A tryptophan on one helix of our target, a NIPSNAP family protein from an Acidimicrobiia bacterium, joins two other tryptophans and a phenylalanine in an aromatic patch. The site also includes several arginines, a proline-bearing loop and a strand with exposed backbone. Our binder is a nanobody of 116 residues. Every structure and every effect on binding described here is computed, and none is measured.

Target sequence: MAFYEYRRYQVVHGRMEELKDRFAEATIPMWKKAGIEPVAFFEPRIGDPNVLHYLLKWDDLGRREEIWEAFRVNPEWAAARKKSEENGPLLEGMTNEIWVPTDFSPMG

Starting nanobody: EVQLVESGGGLVQAGGSLRLSCAASGSIFEDAVMGWYRQAPGKQRVVVASITDTGGARYSNSVKGRFTISRDNAKNTVYLQMNSLKPEDTAVYYCWLFEEFTDNYWGQGTQVTVSS

The predicted pose of the binder on its target:
């Protein structure tokens, strides 16, 4: 059974492109090596333009906790984060939810 | 768990200054971002200033040039020096601690009232 983690990043005004660059050049490649599976990333066409929405896929929530703990202390990630935030934070916050597909969901 | 305790709020005349402090305790992440939000009556809570563990700071446009955020990592404490205060700065000010892959933590808030 798949679990989907929805994450909502509130981005510092004017810093969305820097955040997207970090995702593409550092975060996503490092996530794939760590076993974190990104599904999709969205910016609103209508809504708050300073929000990034994205979805991760997990097969096991216990493994999720283990993988996040390992990723958090990864020195390559720490270096990438510090570089991207040398002129201040990119984010004003994050919220998340863990979703399970309904029986009628095309994503299973 | 993280606990955040604000201090330094109060009543001040327009043009005056206040310094807010927030001490963090518990399981503190060294790389956490700390900062200040505020909520005026009837309004949403909005960011005022934030600072990384290495000192990189950001300010909202409404406070830039008047407020200065700083932190003492050895004490897990963040400060907000508020100068040239205006009645529009009247709000409850909340301390905030954030780590991107873990959680947000909030203080209980401290009232700042700026009289004309």

Numbering runs sequentially along each chain and follows no antibody scheme. Each design is made from the best so far, which we call the parent.

Take the binder's Val33, in CDR1, which rests on target Pro89, and Phe98, in CDR3, which lies against target Leu91, Gly93 and Met94. Is changing Val33 to Gly and Phe98 to Tyr enhancing, neutral or detrimental? Detrimental, by prediction. The binder shifts, and Gly33 has no steady contact. Tyr98 keeps target Gly93 and hydrogen-bonds to the backbone of target Glu92, while the binder's Tyr37 loses its own bond there. We cannot separate the two changes.

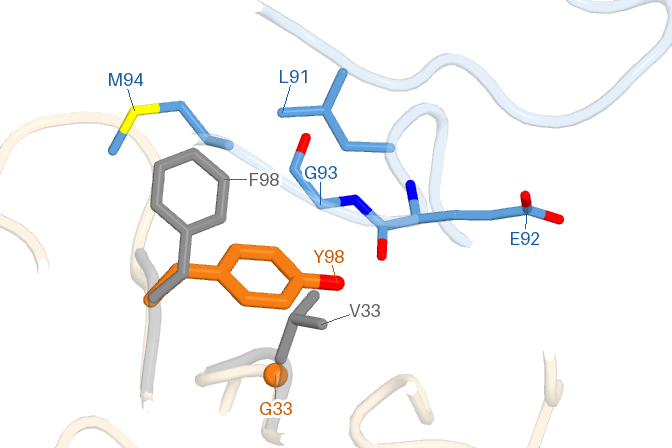
Val33 to Gly and Phe98 to Tyr by target Leu91 through Met94, with the old binder laid onto the new pose, old side chains gray, new ones orange and target residues blue. In every panel, a dashed line is a polar contact in that particular model; only those that persist from model to model count as bonds in the text.

Phe101, in CDR3, nestles among the target's Trp31, Trp68, Phe71 and Trp77. Would Phe101 to Tyr bind any differently from the parent? Yes, more weakly, the model says. Tyr101 makes a backbone hydrogen bond to target Arg7 but loses Trp31, suggesting that a hydroxyl suits this greasy patch poorly.

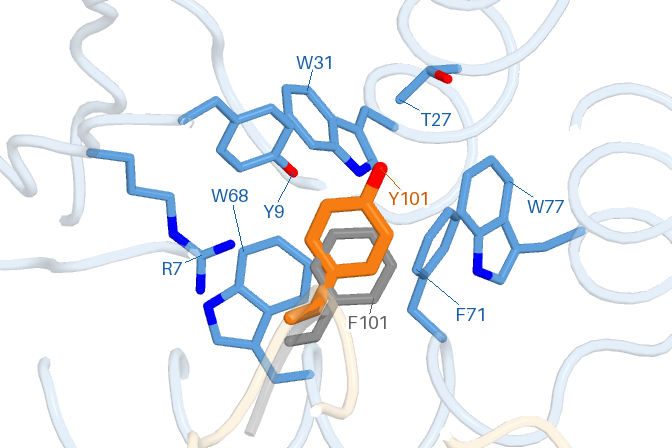
Phe101 to Tyr among target Arg7, Trp31, Trp68, Phe71 and Trp77.

Return to the valine on target Pro89. Could Val33 to Tyr weaken the interaction? Yes, the predicted loss is large. No reliable binding arrangement emerges, so we can only infer that the ring is too bulky for the space against this loop.

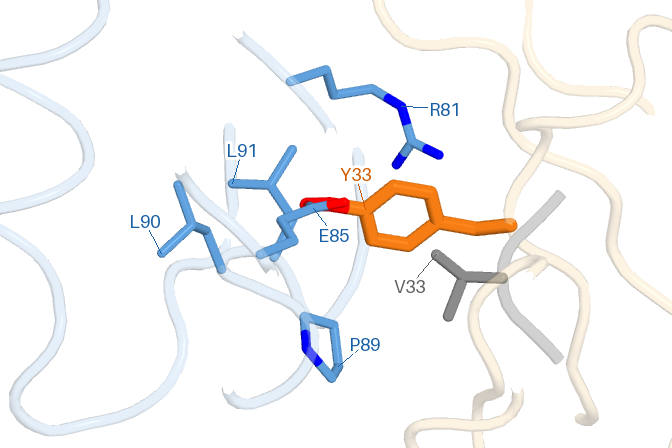
Val33 to Tyr near target Arg81, Glu85 and Pro89.

How does Val33 to Ala, a smaller partner for that proline, look for binding? Poor: predicted binding deteriorates sharply, and the binder cannot be placed with confidence. Valine's size probably fits well, though size alone does not explain why the earlier design containing glycine fares less badly.

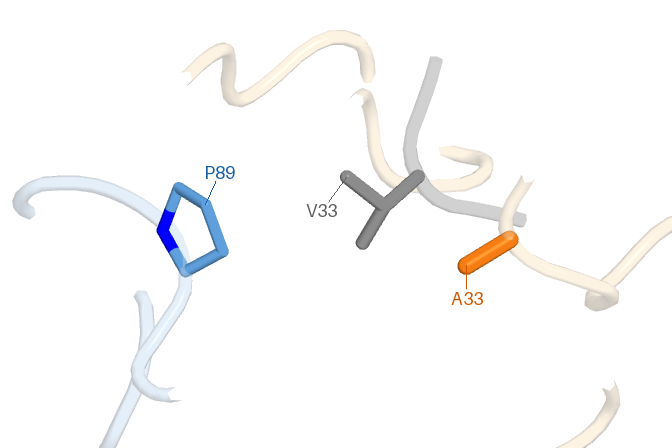
Val33 to Ala beside target Pro89.

Asp31, in CDR1, forms a salt bridge with target Arg81, while Ser50, in CDR2, grazes target Pro89. How would you classify Asp31 to Asn with Ser50 to Phe? Strongly detrimental in the model, with no dependable pose. The lost charge or crowding by the new ring could be responsible.

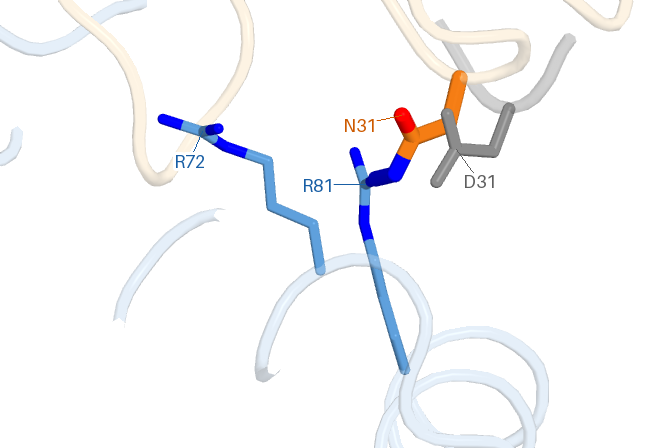
Asp31 to Asn near target Arg72 and Arg81.

Trp96, in CDR3, leans on target Glu92. Would Trp96 to Gln make any difference? Yes, binding is predicted to weaken. Gln96 hydrogen-bonds to the backbone of target Met94, but the binder's Val33 leaves the proline and Tyr37 loses its backbone bond. The broad ring may help seat these neighbours.

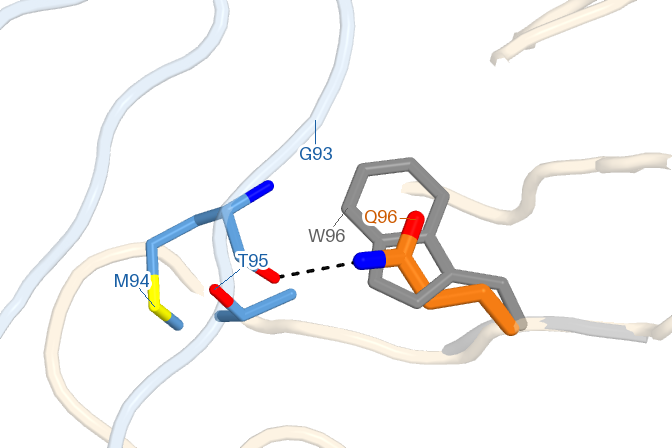
Trp96 to Gln by target Gly93, Met94 and Thr95, with the old binder laid onto the new pose.

The parent's Phe98 still covers target Leu91, Gly93 and Met94. Could Phe98 to Ile weaken the interaction? Yes, severely, by prediction, and the binder's placement becomes uncertain. Isoleucine branches right beside the backbone, a shape that may sit badly against this strand.

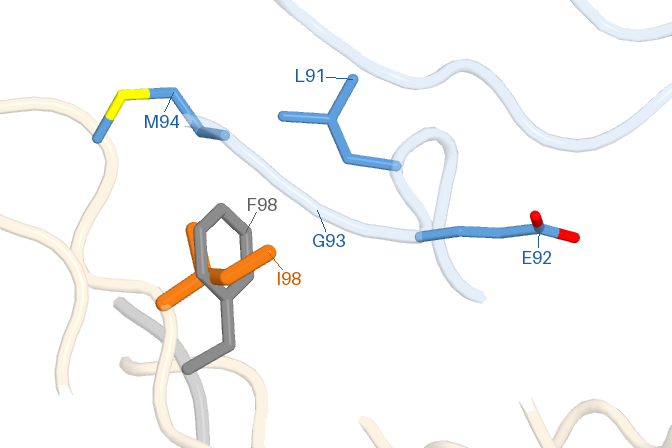
Phe98 to Ile by target Leu91 through Met94.

Now consider Asp31 alone, with its salt bridge to target Arg81. How does Asp31 to Gln look? Unremarkable, with computed binding about unchanged, so the parent stays. Gln31 only brushes target Arg72 and Arg81, which suggests that the bridge contributes little.

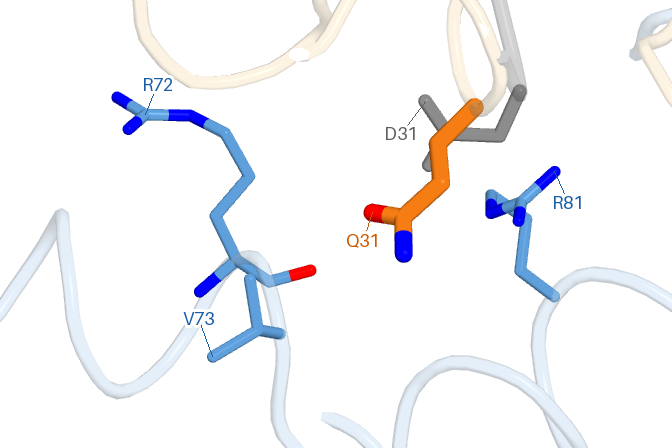
Asp31 to Gln near target Arg72, Val73 and Arg81.

Back at target Leu91, Gly93 and Met94, does Phe98 to Thr help, hurt or do neither? It hurts predicted binding greatly, leaving no trustworthy arrangement. Threonine shares isoleucine's early branch and offers less nonpolar surface, and either feature could matter.

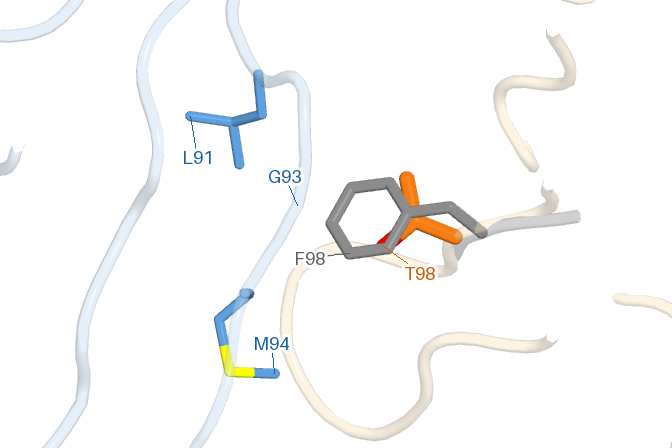
Phe98 to Thr by target Leu91, Gly93 and Met94.

Gly56, in CDR2, skims target Glu86, Gly88 and Pro89. Glu100, in CDR3, forms a salt bridge with target Arg22, hydrogen-bonds to Tyr9, lies against Tyr9 and Leu91, and makes a backbone hydrogen bond to Arg7. Would Gly56 to Asp with Glu100 to Ser bind differently? Yes, far more weakly in the model, with no settled pose. Serine probably cannot sustain glutamate's network, though an aspartate near target Glu86 could also be repelled.

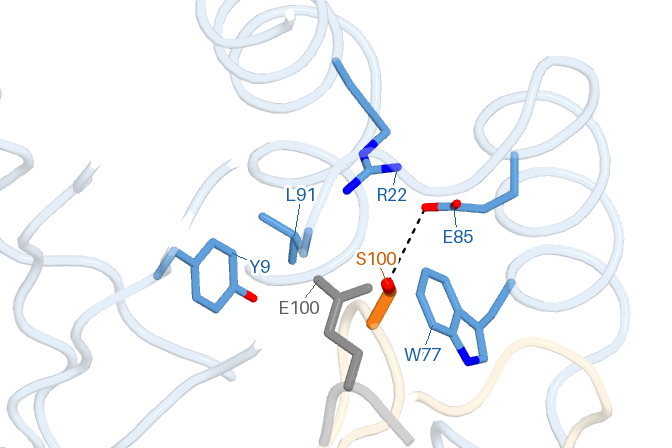
Glu100 to Ser near target Tyr9, Arg22 and Leu91.

Could Phe98 to Trp, enlarging the ring that meets target Leu91, Gly93 and Met94, weaken the interaction? Yes, a steep drop is expected. We have no reliable contacts to inspect, but the double ring plausibly needs more room than the strand allows.

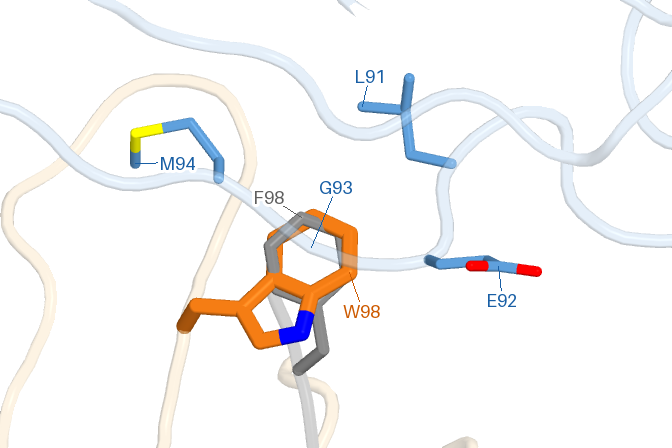
Phe98 to Trp by target Leu91 through Met94.

And how does Phe98 to Leu look against those same residues? Promising: predicted binding improves, and this design becomes the parent. Leu98 keeps only target Leu91, while the binder's Arg58 gains contact with target Arg15 and its Thr102 hydrogen-bonds to target Arg72. Leucine is compact and branches farther out than isoleucine, which may let the surrounding loops settle better.

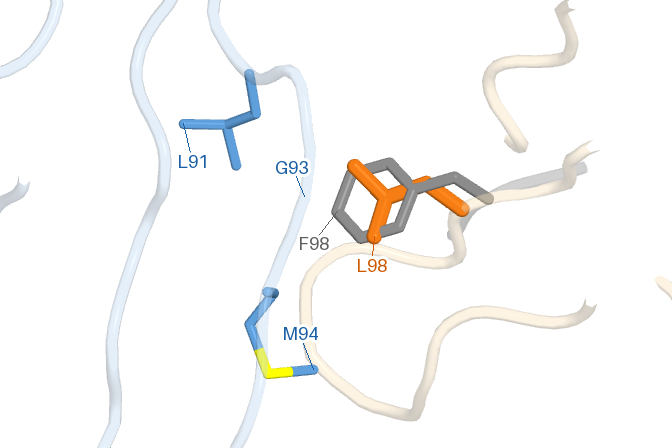
Phe98 to Leu by target Leu91, Gly93 and Met94.

In this parent, Phe101 occupies the aromatic patch and has a backbone hydrogen bond to target Arg7. Is Phe101 to Asp enhancing, neutral or detrimental? Detrimental, as computed. Asp101 hydrogen-bonds to target Trp77 and pairs with Arg81, but gives up Trp31 and Phe71, and the binder's Asp53 loses its own bridge to that arginine. Polar contacts apparently do not repay the lost packing.

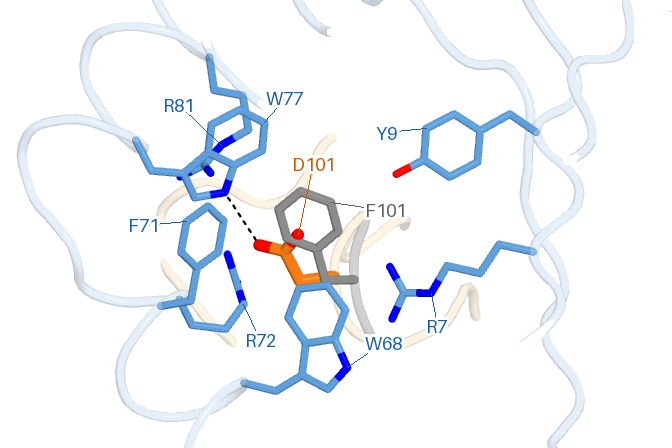
Phe101 to Asp among target Trp68, Arg72, Trp77 and Arg81.

Thr52, in CDR2, sits against target Glu85, Gly88 and Pro89. Would Thr52 to Leu bind any differently? Yes, more weakly, by prediction. Leu52 touches the same residues, but the binder's Arg58 loses contact with target Arg15 and Gly88, perhaps displaced by the extra bulk.

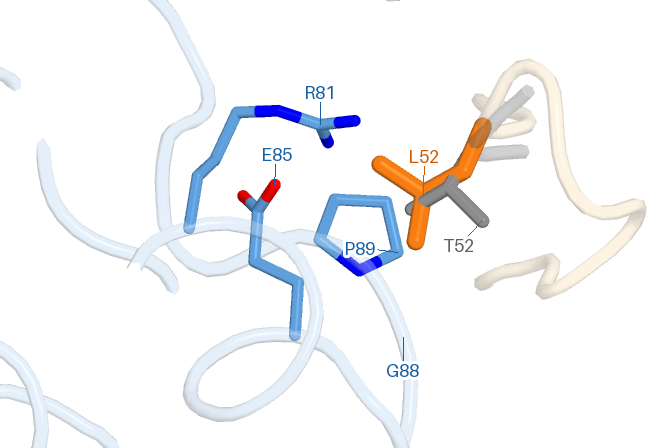
Thr52 to Leu against target Glu85, Gly88 and Pro89.

Suppose Thr52 to Leu, on that same loop, comes with Leu98 to Phe, beside target Leu91. Could the pair weaken the interaction? Yes, the modelled loss is large, and no clear pose survives. Since Leu52 alone costs less, the comparison again favors leucine at position 98.

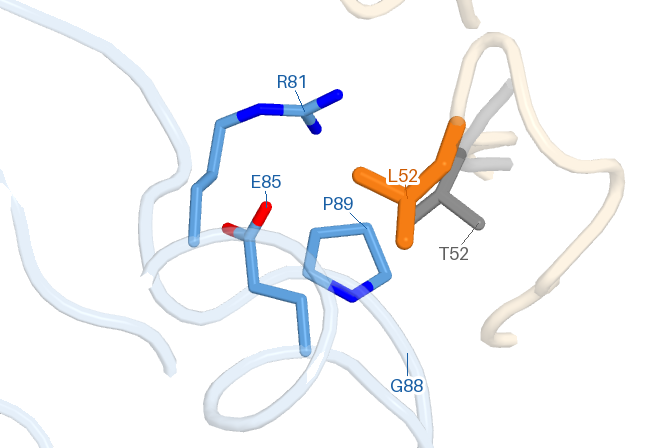
Thr52 to Leu near target Arg81, Glu85, Gly88 and Pro89.

Ser50 lightly touches target Pro89, and Glu100 engages target Arg7, Tyr9, Arg22 and Leu91. How does Ser50 to Val with Glu100 to Leu look? Very poor: predicted binding falls steeply, with the placement in doubt. Leucine cannot reproduce the carboxylate's bonds, although valine may share the blame.

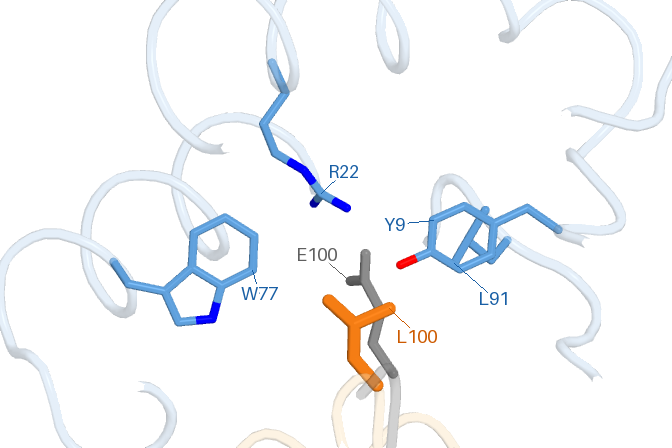
Glu100 to Leu near target Tyr9, Arg22 and Leu91.

Asn104, in CDR3, hydrogen-bonds to the backbone of target Met94, and Glu100 holds its polar network. How would you classify Glu100 to Trp with Asn104 to Leu? Highly detrimental in the prediction, which finds no convincing arrangement. Lost polar bonds at either position, or tryptophan's bulk, could explain it.

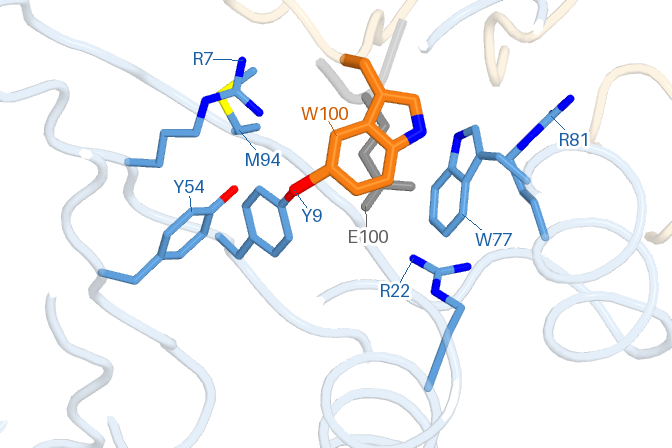
Glu100 to Trp among target Arg7, Tyr9, Arg22 and Tyr54.

Gly56 still just reaches target Glu86, Gly88 and Pro89. Would Gly56 to Ala bind differently from the parent? Yes, more strongly, as modelled, and we carry it forward. Ala56 extends those light contacts to target Glu85 and Asn87. Its methyl may fill a small gap or stiffen CDR2, but such faint contacts do not settle the reason.

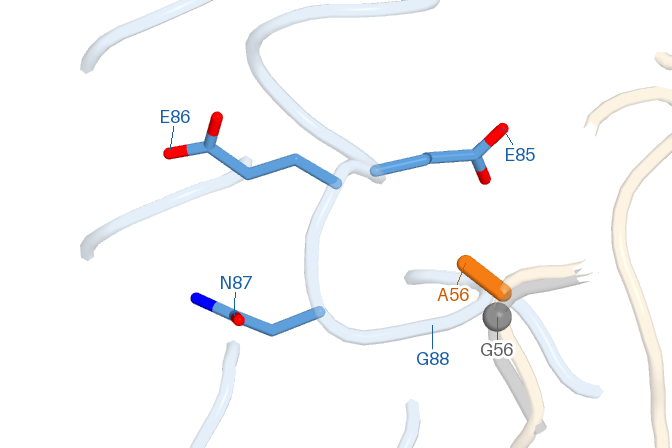
Gly56 to Ala beside target Glu85 through Gly88.

Met34, in CDR1, has no lasting target contact, and Glu99, in CDR3, now only grazes target Met94. Could Met34 to Val with Glu99 to Gln weaken the interaction? Unlikely; the pair is predicted to strengthen it, and both are kept. Val34 still lacks a steady contact, and Gln99 brushes target Arg72 and Met94. The binder's Arg58 gains a salt bridge to target Glu92, and its Asp31 replaces Phe29 against target Arg72. The benefit may be indirect, and neither change can claim it alone.

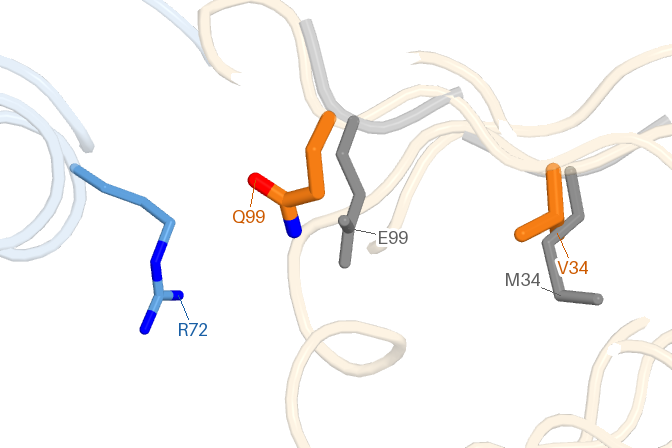
Glu99 to Gln and Met34 to Val, with target Arg72.

That design is the best overall, with far better predicted binding than the start. It carries Met34 to Val, Gly56 to Ala, Phe98 to Leu and Glu99 to Gln.

Final nanobody: EVQLVESGGGLVQAGGSLRLSCAASGSIFEDAVVGWYRQAPGKQRVVVASITDTGAARYSNSVKGRFTISRDNAKNTVYLQMNSLKPEDTAVYYCWLLQEFTDNYWGQGTQVTVSS

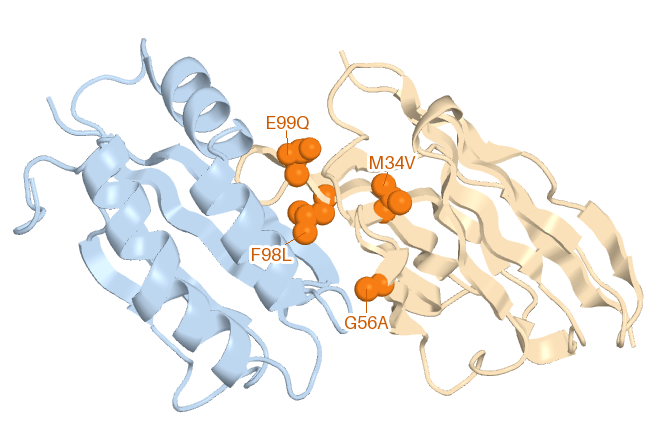
The whole final complex, with the target pale blue, the binder pale orange and side chains that differ from the start as orange spheres.

So what does this target want from a binder? In CDR3, the predictions favor a plain aromatic ring at 101 for the tryptophan patch and leucine at 98 against target Leu91. They favor glutamate at 100, facing target Tyr9 and Arg22, although it is only ever replaced alongside another change. Along the target's strand, Trp96 supplies packing while Tyr37 and Asn104 bond to the backbone.

Around the target's Pro89 loop, the predictions favor modest side chains: valine at 33, threonine at 52 and alanine at 56. Valine at 34 and glutamine at 99 are favored as a pair, and the charge at 31 appears dispensable in the starting design. They argue against shrinking or enlarging 33, adding bulk at 52, putting an early branch or an oversized ring at 98, and bringing a hydroxyl or a charge into the aromatic patch at 101.